# Changing a nanobody against a bacterial ABM domain-containing protein

One lysine stood out at this site. It sat on a helix of the target, a bacterial ABM domain-containing protein, and met both the CDR1 loop and the framework of the starting nanobody.

Here is the target: MFFHVTQTSRRRKPMVYLQITLQISPANRPAAADVYKRYKAPFLEKVVGAKSKELLVRDEDVQVLHGFDTAQQANAYLKSDLFTADVVSALKPLLDAAPEVRIYQAA

And here is the starting nanobody: QLQLVESGGGLVQAGGSMRLSCAASGTYVMSGAGWHRQAPGKQRELVAKIEARRIDYDDSVKGRFTISRDNTKNTVYLQMNSLKVEDTAVYYCAARFFRPGNPEYWGQGTQVTVSS

A model of the two together, with the target as the first chain:
Amino acid sequence: MFFHVTQTSRRRKPMVYLQITLQISPANRPAAADVYKRYKAPFLEKVVGAKSKELLVRDEDVQVLHGFDTAQQANAYLKSDLFTADVVSALKPLLDAAPEVRIYQAA
Amino acid sequence: QLQLVESGGGLVQAGGSMRLSCAASGTYVMSGAGWHRQAPGKQRELVAKIEARRIDYDDSVKGRFTISRDNTKNTVYLQMNSLKVEDTAVYYCAARFFRPGNPEYWGQGTQVTVSS
Repeated sequence: MFFHVTQTSRRRKPMVYLQITLQISPANRPAAADVYKRYKAPFLEKVVGAKSKELLVRDEDVQVLHGFDTAQQANAYLKSDLFTADVVSALKPLLDAAPEVRIYQAA
Repeated sequence: QLQLVESGGGLVQAGGSMRLSCAASGTYVMSGAGWHRQAPGKQRELVAKIEARRIDYDDSVKGRFTISRDNTKNTVYLQMNSLKVEDTAVYYCAARFFRPGNPEYWGQGTQVTVSS
């Protein structure tokens, strides 16, 4: 049994963050939050390398911060049916501008 | 490899109609798209843009041109009605994708020629 590897790795921080920043008017903020809630569990359960998903809010914009093990897994998510067909279809009618998409390595 | 491919251009009589298509070859989804045109000896100019819920048109085409998109086909369209000789140009589609860095991609262009 790999004593520390199995227990420690389940609690480790993501090595990579996918940051998607969205321009959403106040009137559409509740609907956007509902989209986030609907797809959080499917993301964490089905997306290879998914470690975390958080919704961050401020007056100017909204951000969904996705934790991954690798940048390749983050890019694969952006090409997946879950994102391209399901998430994007639900978000597009709520957006005021093109989203900003960034991938970061955790330091 | 992601590419934008325009189609639907050609020769049309003044007063006629034409529909341009721009399809993305790849798996990334468009986050926004637009059509630009360049007439001989002129600078490239924006014709129509669709981003999220916003649609913008150049004043010279308002009421005559319509931009639309089909997210299921990753395709953007430009319906051009009541065409005028001055609409003659190479038409380029440009799009951004849900891809890191939000790079803008351009098609190769399609010629539209409006004869009097």

Numbering runs sequentially along each chain and follows no antibody scheme, which makes that lysine K92. The binder's CDR1 lay against the target's helices, CDR2 against the loop after K92, and CDR3 along the following strand. All structures and effects on binding were computed predictions, not measurements. Each candidate was made from the best design so far, the baseline, and compared with it.

1. The first candidate combined V29->A in CDR1 with P100->E in CDR3 and was predicted to be beneficial. Alanine kept valine's contact with target T84 and added V88, perhaps because a smaller side chain let the loop settle closer. Glutamate retained proline's contact with target I103 but gave up L78 and V101. Elsewhere, binder E51 reached target A98, while binder Y28 lost its hydrogen bond to target N75. Neither change could be credited alone, and both entered the baseline.

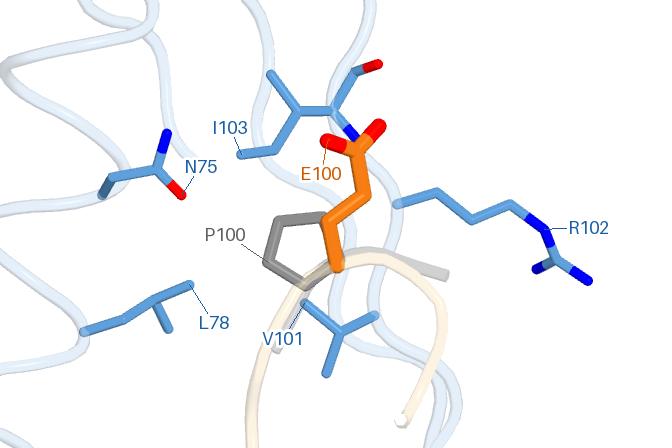
P100->E is shown near target L78, V101 and I103, with the old side chain gray, the new one orange and target residues blue. Only one of the repeated predictions is pictured each time, with dashes for its possible hydrogen bonds; a bond that most other predictions lack is treated as absent in the text.

2. Next came A29->L with G101->S in CDR3, a pair predicted to be strongly deleterious. Leucine touched target T84 and V88, as alanine had. Serine, however, lost glycine's backbone hydrogen bond to target V101, and binder N102 lost its bond to the same residue. Disturbed pairing with the strand was a plausible cause, although leucine could have contributed.

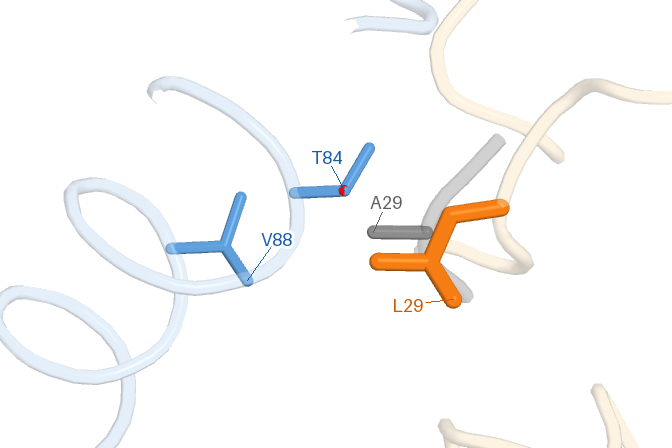
A29->L is shown beside target T84 and V88.

3. Making E100->P together with N102->S was predicted to be neutral. Proline regained target L78 and V101, while serine lost asparagine's hydrogen bonds to the backbone of target P99 and V101. Better packing may have offset the missing bonds, or neither may have mattered much. The baseline stayed.

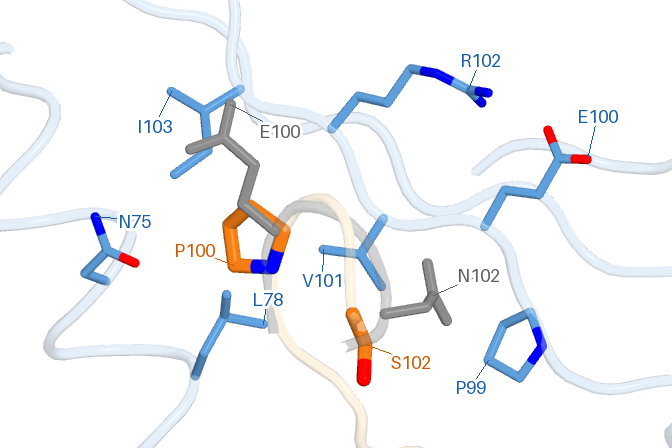
E100->P and N102->S appear with target L78 and the stretch from P99 to I103.

4. For Y28->F in CDR1 with R99->L in CDR3, the prediction was strongly deleterious. Tyrosine had rested against target L78 and K79; phenylalanine kept only K79, which binder T27 no longer reached. At binder position 99, both side chains merely grazed target L78 and V101. These modest shifts did not explain so large a penalty or reveal which change caused it.

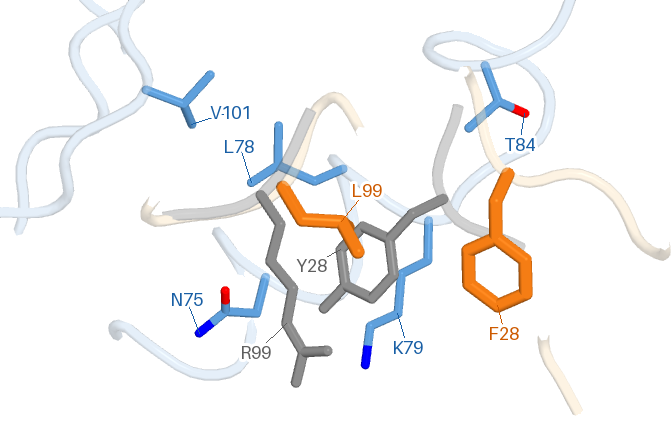
Y28->F and R99->L are drawn with target N75, L78, K79 and V101.

5. A single change in CDR3, F98->W, was predicted to be beneficial. Phenylalanine had sat against target F83, V88 and P99. Tryptophan kept those partners and extended to I20, L22 and L95. Its larger ring system probably filled more of the hydrophobic pocket between the target's helices and strands, shielding it from water. W98 joined the baseline.

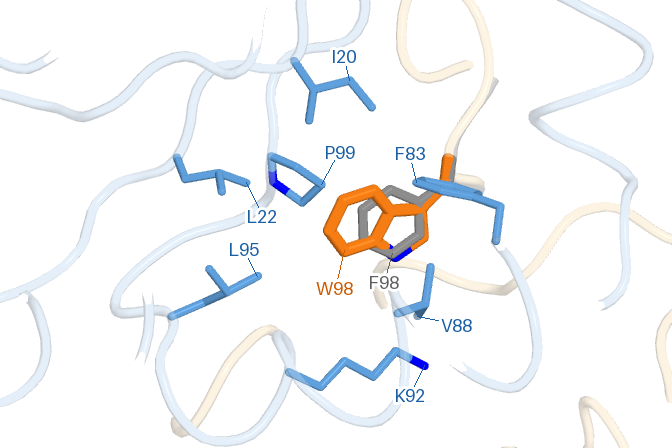
F98->W is shown among target I20, L22, F83, V88, L95 and P99.

6. W98->P with E100->F was predicted to be severely deleterious. The old residues had occupied the pocket and touched target I103, respectively, but this candidate could not be placed reliably, so its contacts were unknown. Proline would be expected to leave the pocket largely empty and constrain the loop, though its effect could not be separated from phenylalanine's.

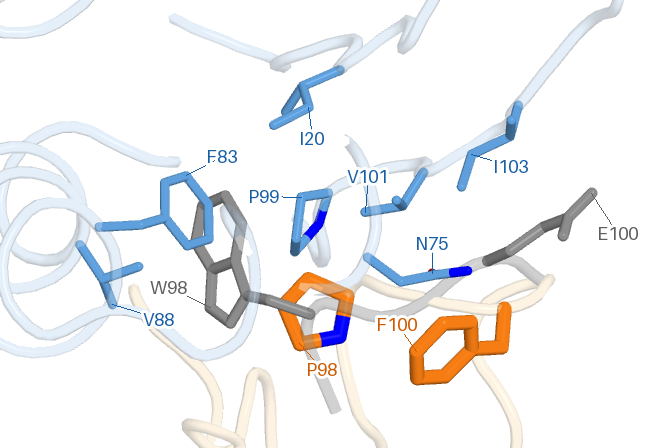
W98->P and E100->F are laid onto the earlier design's pose, near target F83, V88, P99 and I103.

7. In CDR2, A52->G was predicted to be neutral. Alanine had lain against target L95, D96 and A97, whereas glycine only brushed K92 and L95. Binder R53 gained a backbone hydrogen bond with target K92, which may have compensated. The baseline kept alanine.

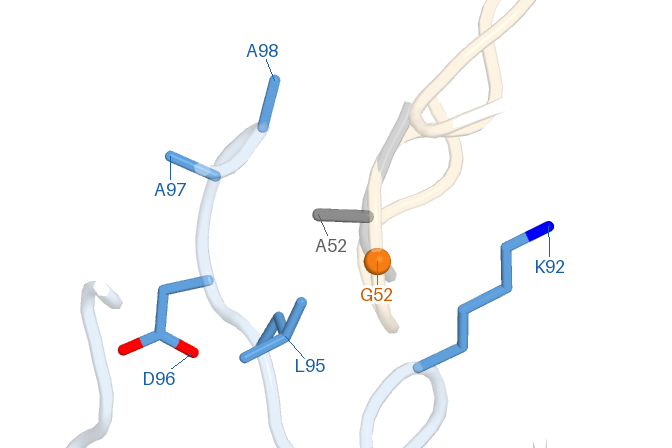
A52->G appears beside target K92, L95, D96 and A97.

8. The change W98->Y carried a strongly deleterious prediction. Tyrosine held on to target F83, V88 and P99 but fell short of I20, L22 and L95, and binder S31 lost touch with target P99. An aromatic ring alone was apparently not enough: this one was smaller and brought a polar hydroxyl into greasy surroundings.

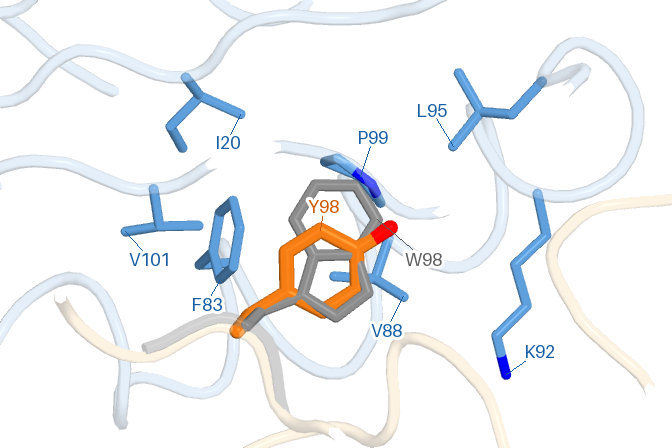
W98->Y is drawn among target I20, F83, V88, L95 and P99.

9. On its own, G101->A was predicted to be deleterious. Glycine's backbone hydrogen bond to target V101 disappeared, as did the bond from binder N102 to that residue. Even a methyl group seemed too much here, either crowding the strand or disfavoring a backbone shape that glycine adopts easily.

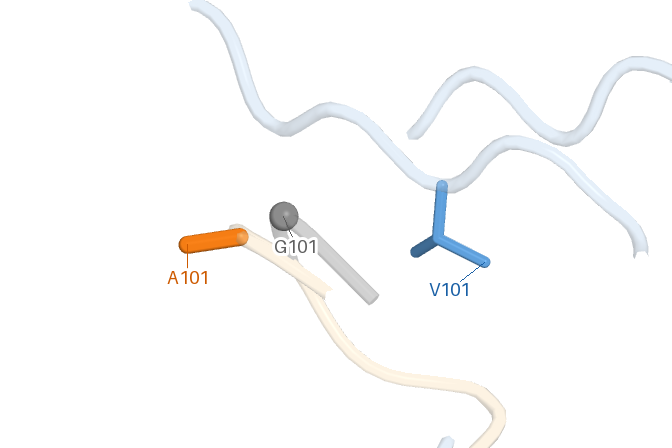
G101->A is shown opposite target V101.

10. G101->V was likewise predicted to be deleterious. Valine made no lasting contact with the target, and binder N102 lost its hydrogen bonds to target P99 and V101. A new bond from binder E100 to the backbone of target I103 did not make up the difference. The result again suggested that pairing with this strand depended on glycine.

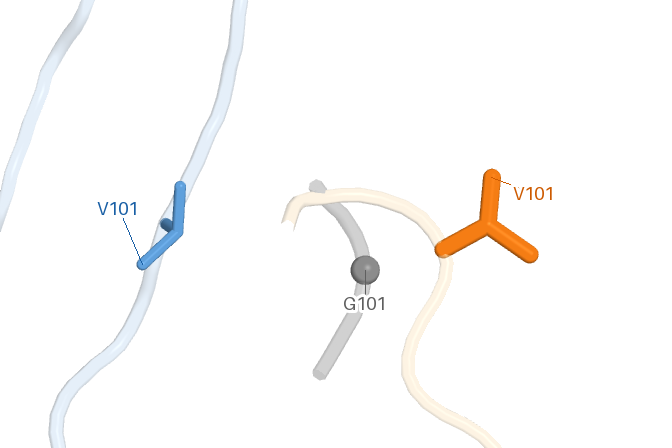
G101->V is drawn with target V101.

11. Back in CDR1, A29->T came out neutral in the prediction. Threonine touched target T84 and V88 just as alanine had, so there seemed to be room for a slightly larger side chain but no reward for it. Alanine remained.

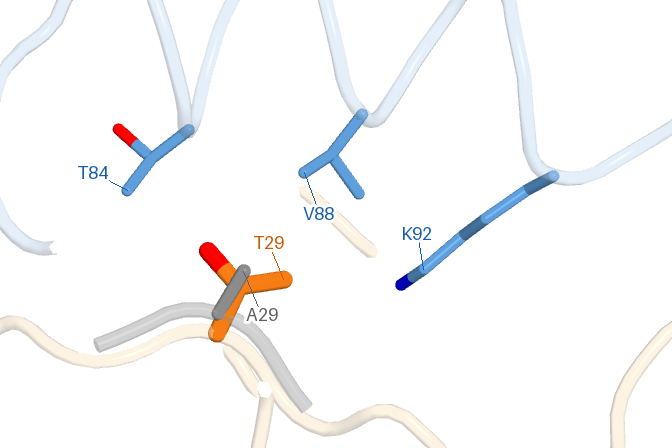
A29->T appears with target T84, V88 and K92.

12. R53->G in CDR2 was predicted to make little difference. Arginine had touched target P93, hydrogen-bonded to the backbone of L95 and formed a salt bridge with D96. Glycine kept none of this. Such polar contacts may have been worth little because water competes for them at a protein surface. The change was not carried forward.

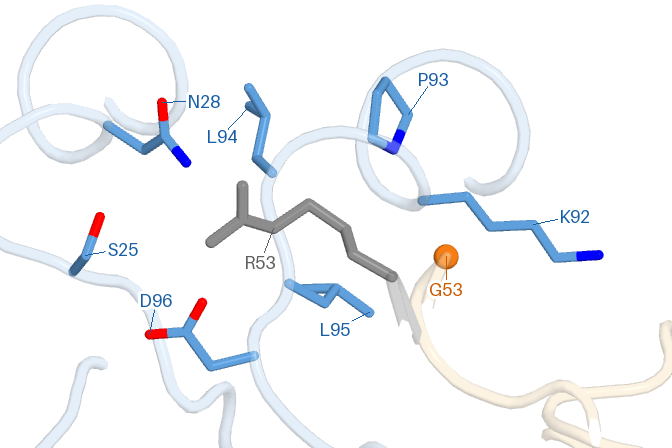
R53->G is shown near target P93, L95 and D96.

13. With Y28->W, the predicted effect was neutral. Tryptophan preserved tyrosine's contacts with target L78 and K79 and added N75. Extra ring area on this partly polar helix surface apparently bought little, and tyrosine stayed.

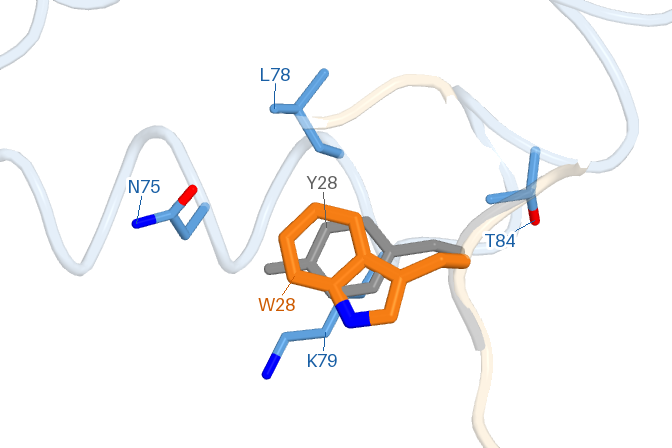
Y28->W is drawn against target N75, L78 and K79.

14. The candidate carrying A29->Y was predicted to be deleterious. Tyrosine still met target T84 and V88 and even hydrogen-bonded to K92. But binder T27, S31 and E51 lost their respective contacts with target K79, P99 and A98. The bulky ring may have propped the surrounding surfaces apart.

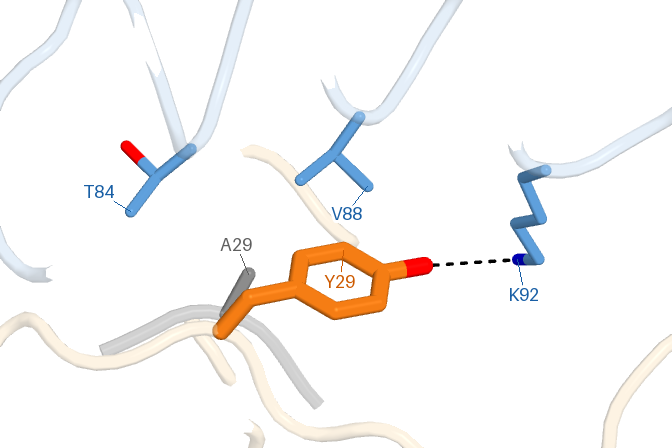
A29->Y is shown beside target T84, V88 and K92.

15. Together, A52->F and R53->I were predicted to be strongly deleterious. Phenylalanine kept target L95 but traded D96 and A97 for K92, A98 and P99, and binder E51 lost target A98. Isoleucine gave up arginine's polar bonds and only skimmed the surface. Binder R69 no longer sat close to the like charge of target K92, but that brought no rescue. Since removing arginine had been tolerated, suspicion fell on bulk at position 52, though no candidate isolated it.

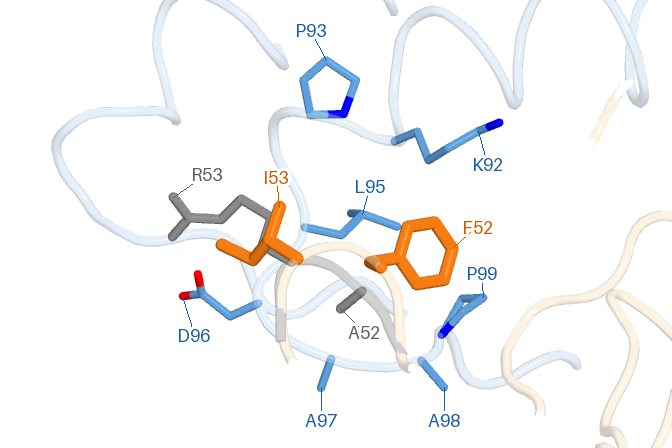
A52->F and R53->I appear with target K92, L95, D96, A98 and P99.

16. R53->K was predicted to be neutral. Lysine preserved the salt bridge with target D96, touched L94 in place of P93 and lost the hydrogen bond to L95. Given the glycine result, the position was probably tolerant with or without its charge. The baseline was unchanged.

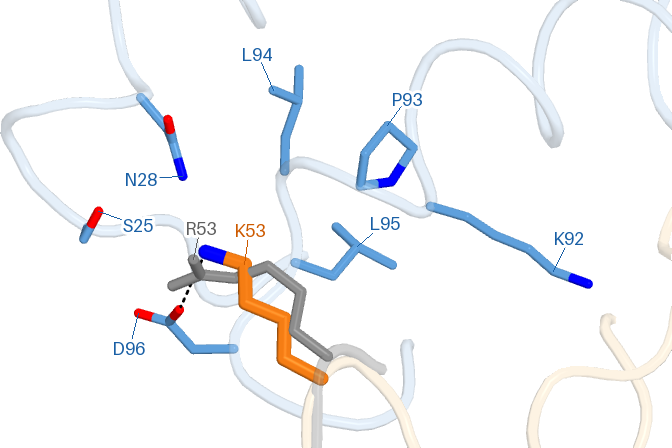
R53->K is drawn near target P93, L94, L95 and D96.

The best design overall was therefore candidate 5, carrying V29->A, F98->W and P100->E. It was predicted to be far better than the starting nanobody, and its interface was modelled with confidence.

Here is its sequence: QLQLVESGGGLVQAGGSMRLSCAASGTYAMSGAGWHRQAPGKQRELVAKIEARRIDYDDSVKGRFTISRDNTKNTVYLQMNSLKVEDTAVYYCAARFWREGNPEYWGQGTQVTVSS

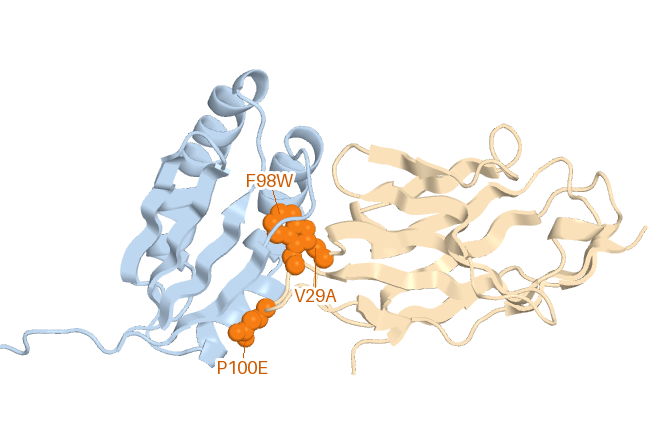
The whole final complex is shown with the target pale blue, the binder pale orange and the side chains that differ from the start as orange spheres.

So what did this target want from a binder? Above all, the predictions favored a CDR3 with tryptophan at 98, filling the pocket lined by target I20, L22, F83, V88, L95 and P99, and glycine at 101, pairing with the backbone of target V101. Binder N102 extended that hydrogen bonding and E100 touched target I103, but neither was tested alone.

In CDR1, the predictions favored a small residue at 29, alanine or threonine, and accepted tyrosine or tryptophan at 28. In CDR2, they accepted alanine or glycine at 52 and arginine, lysine or glycine at 53. They argued against a smaller ring at 98, a side chain at 101, a bulky ring at 29 and, less certainly, one at 52.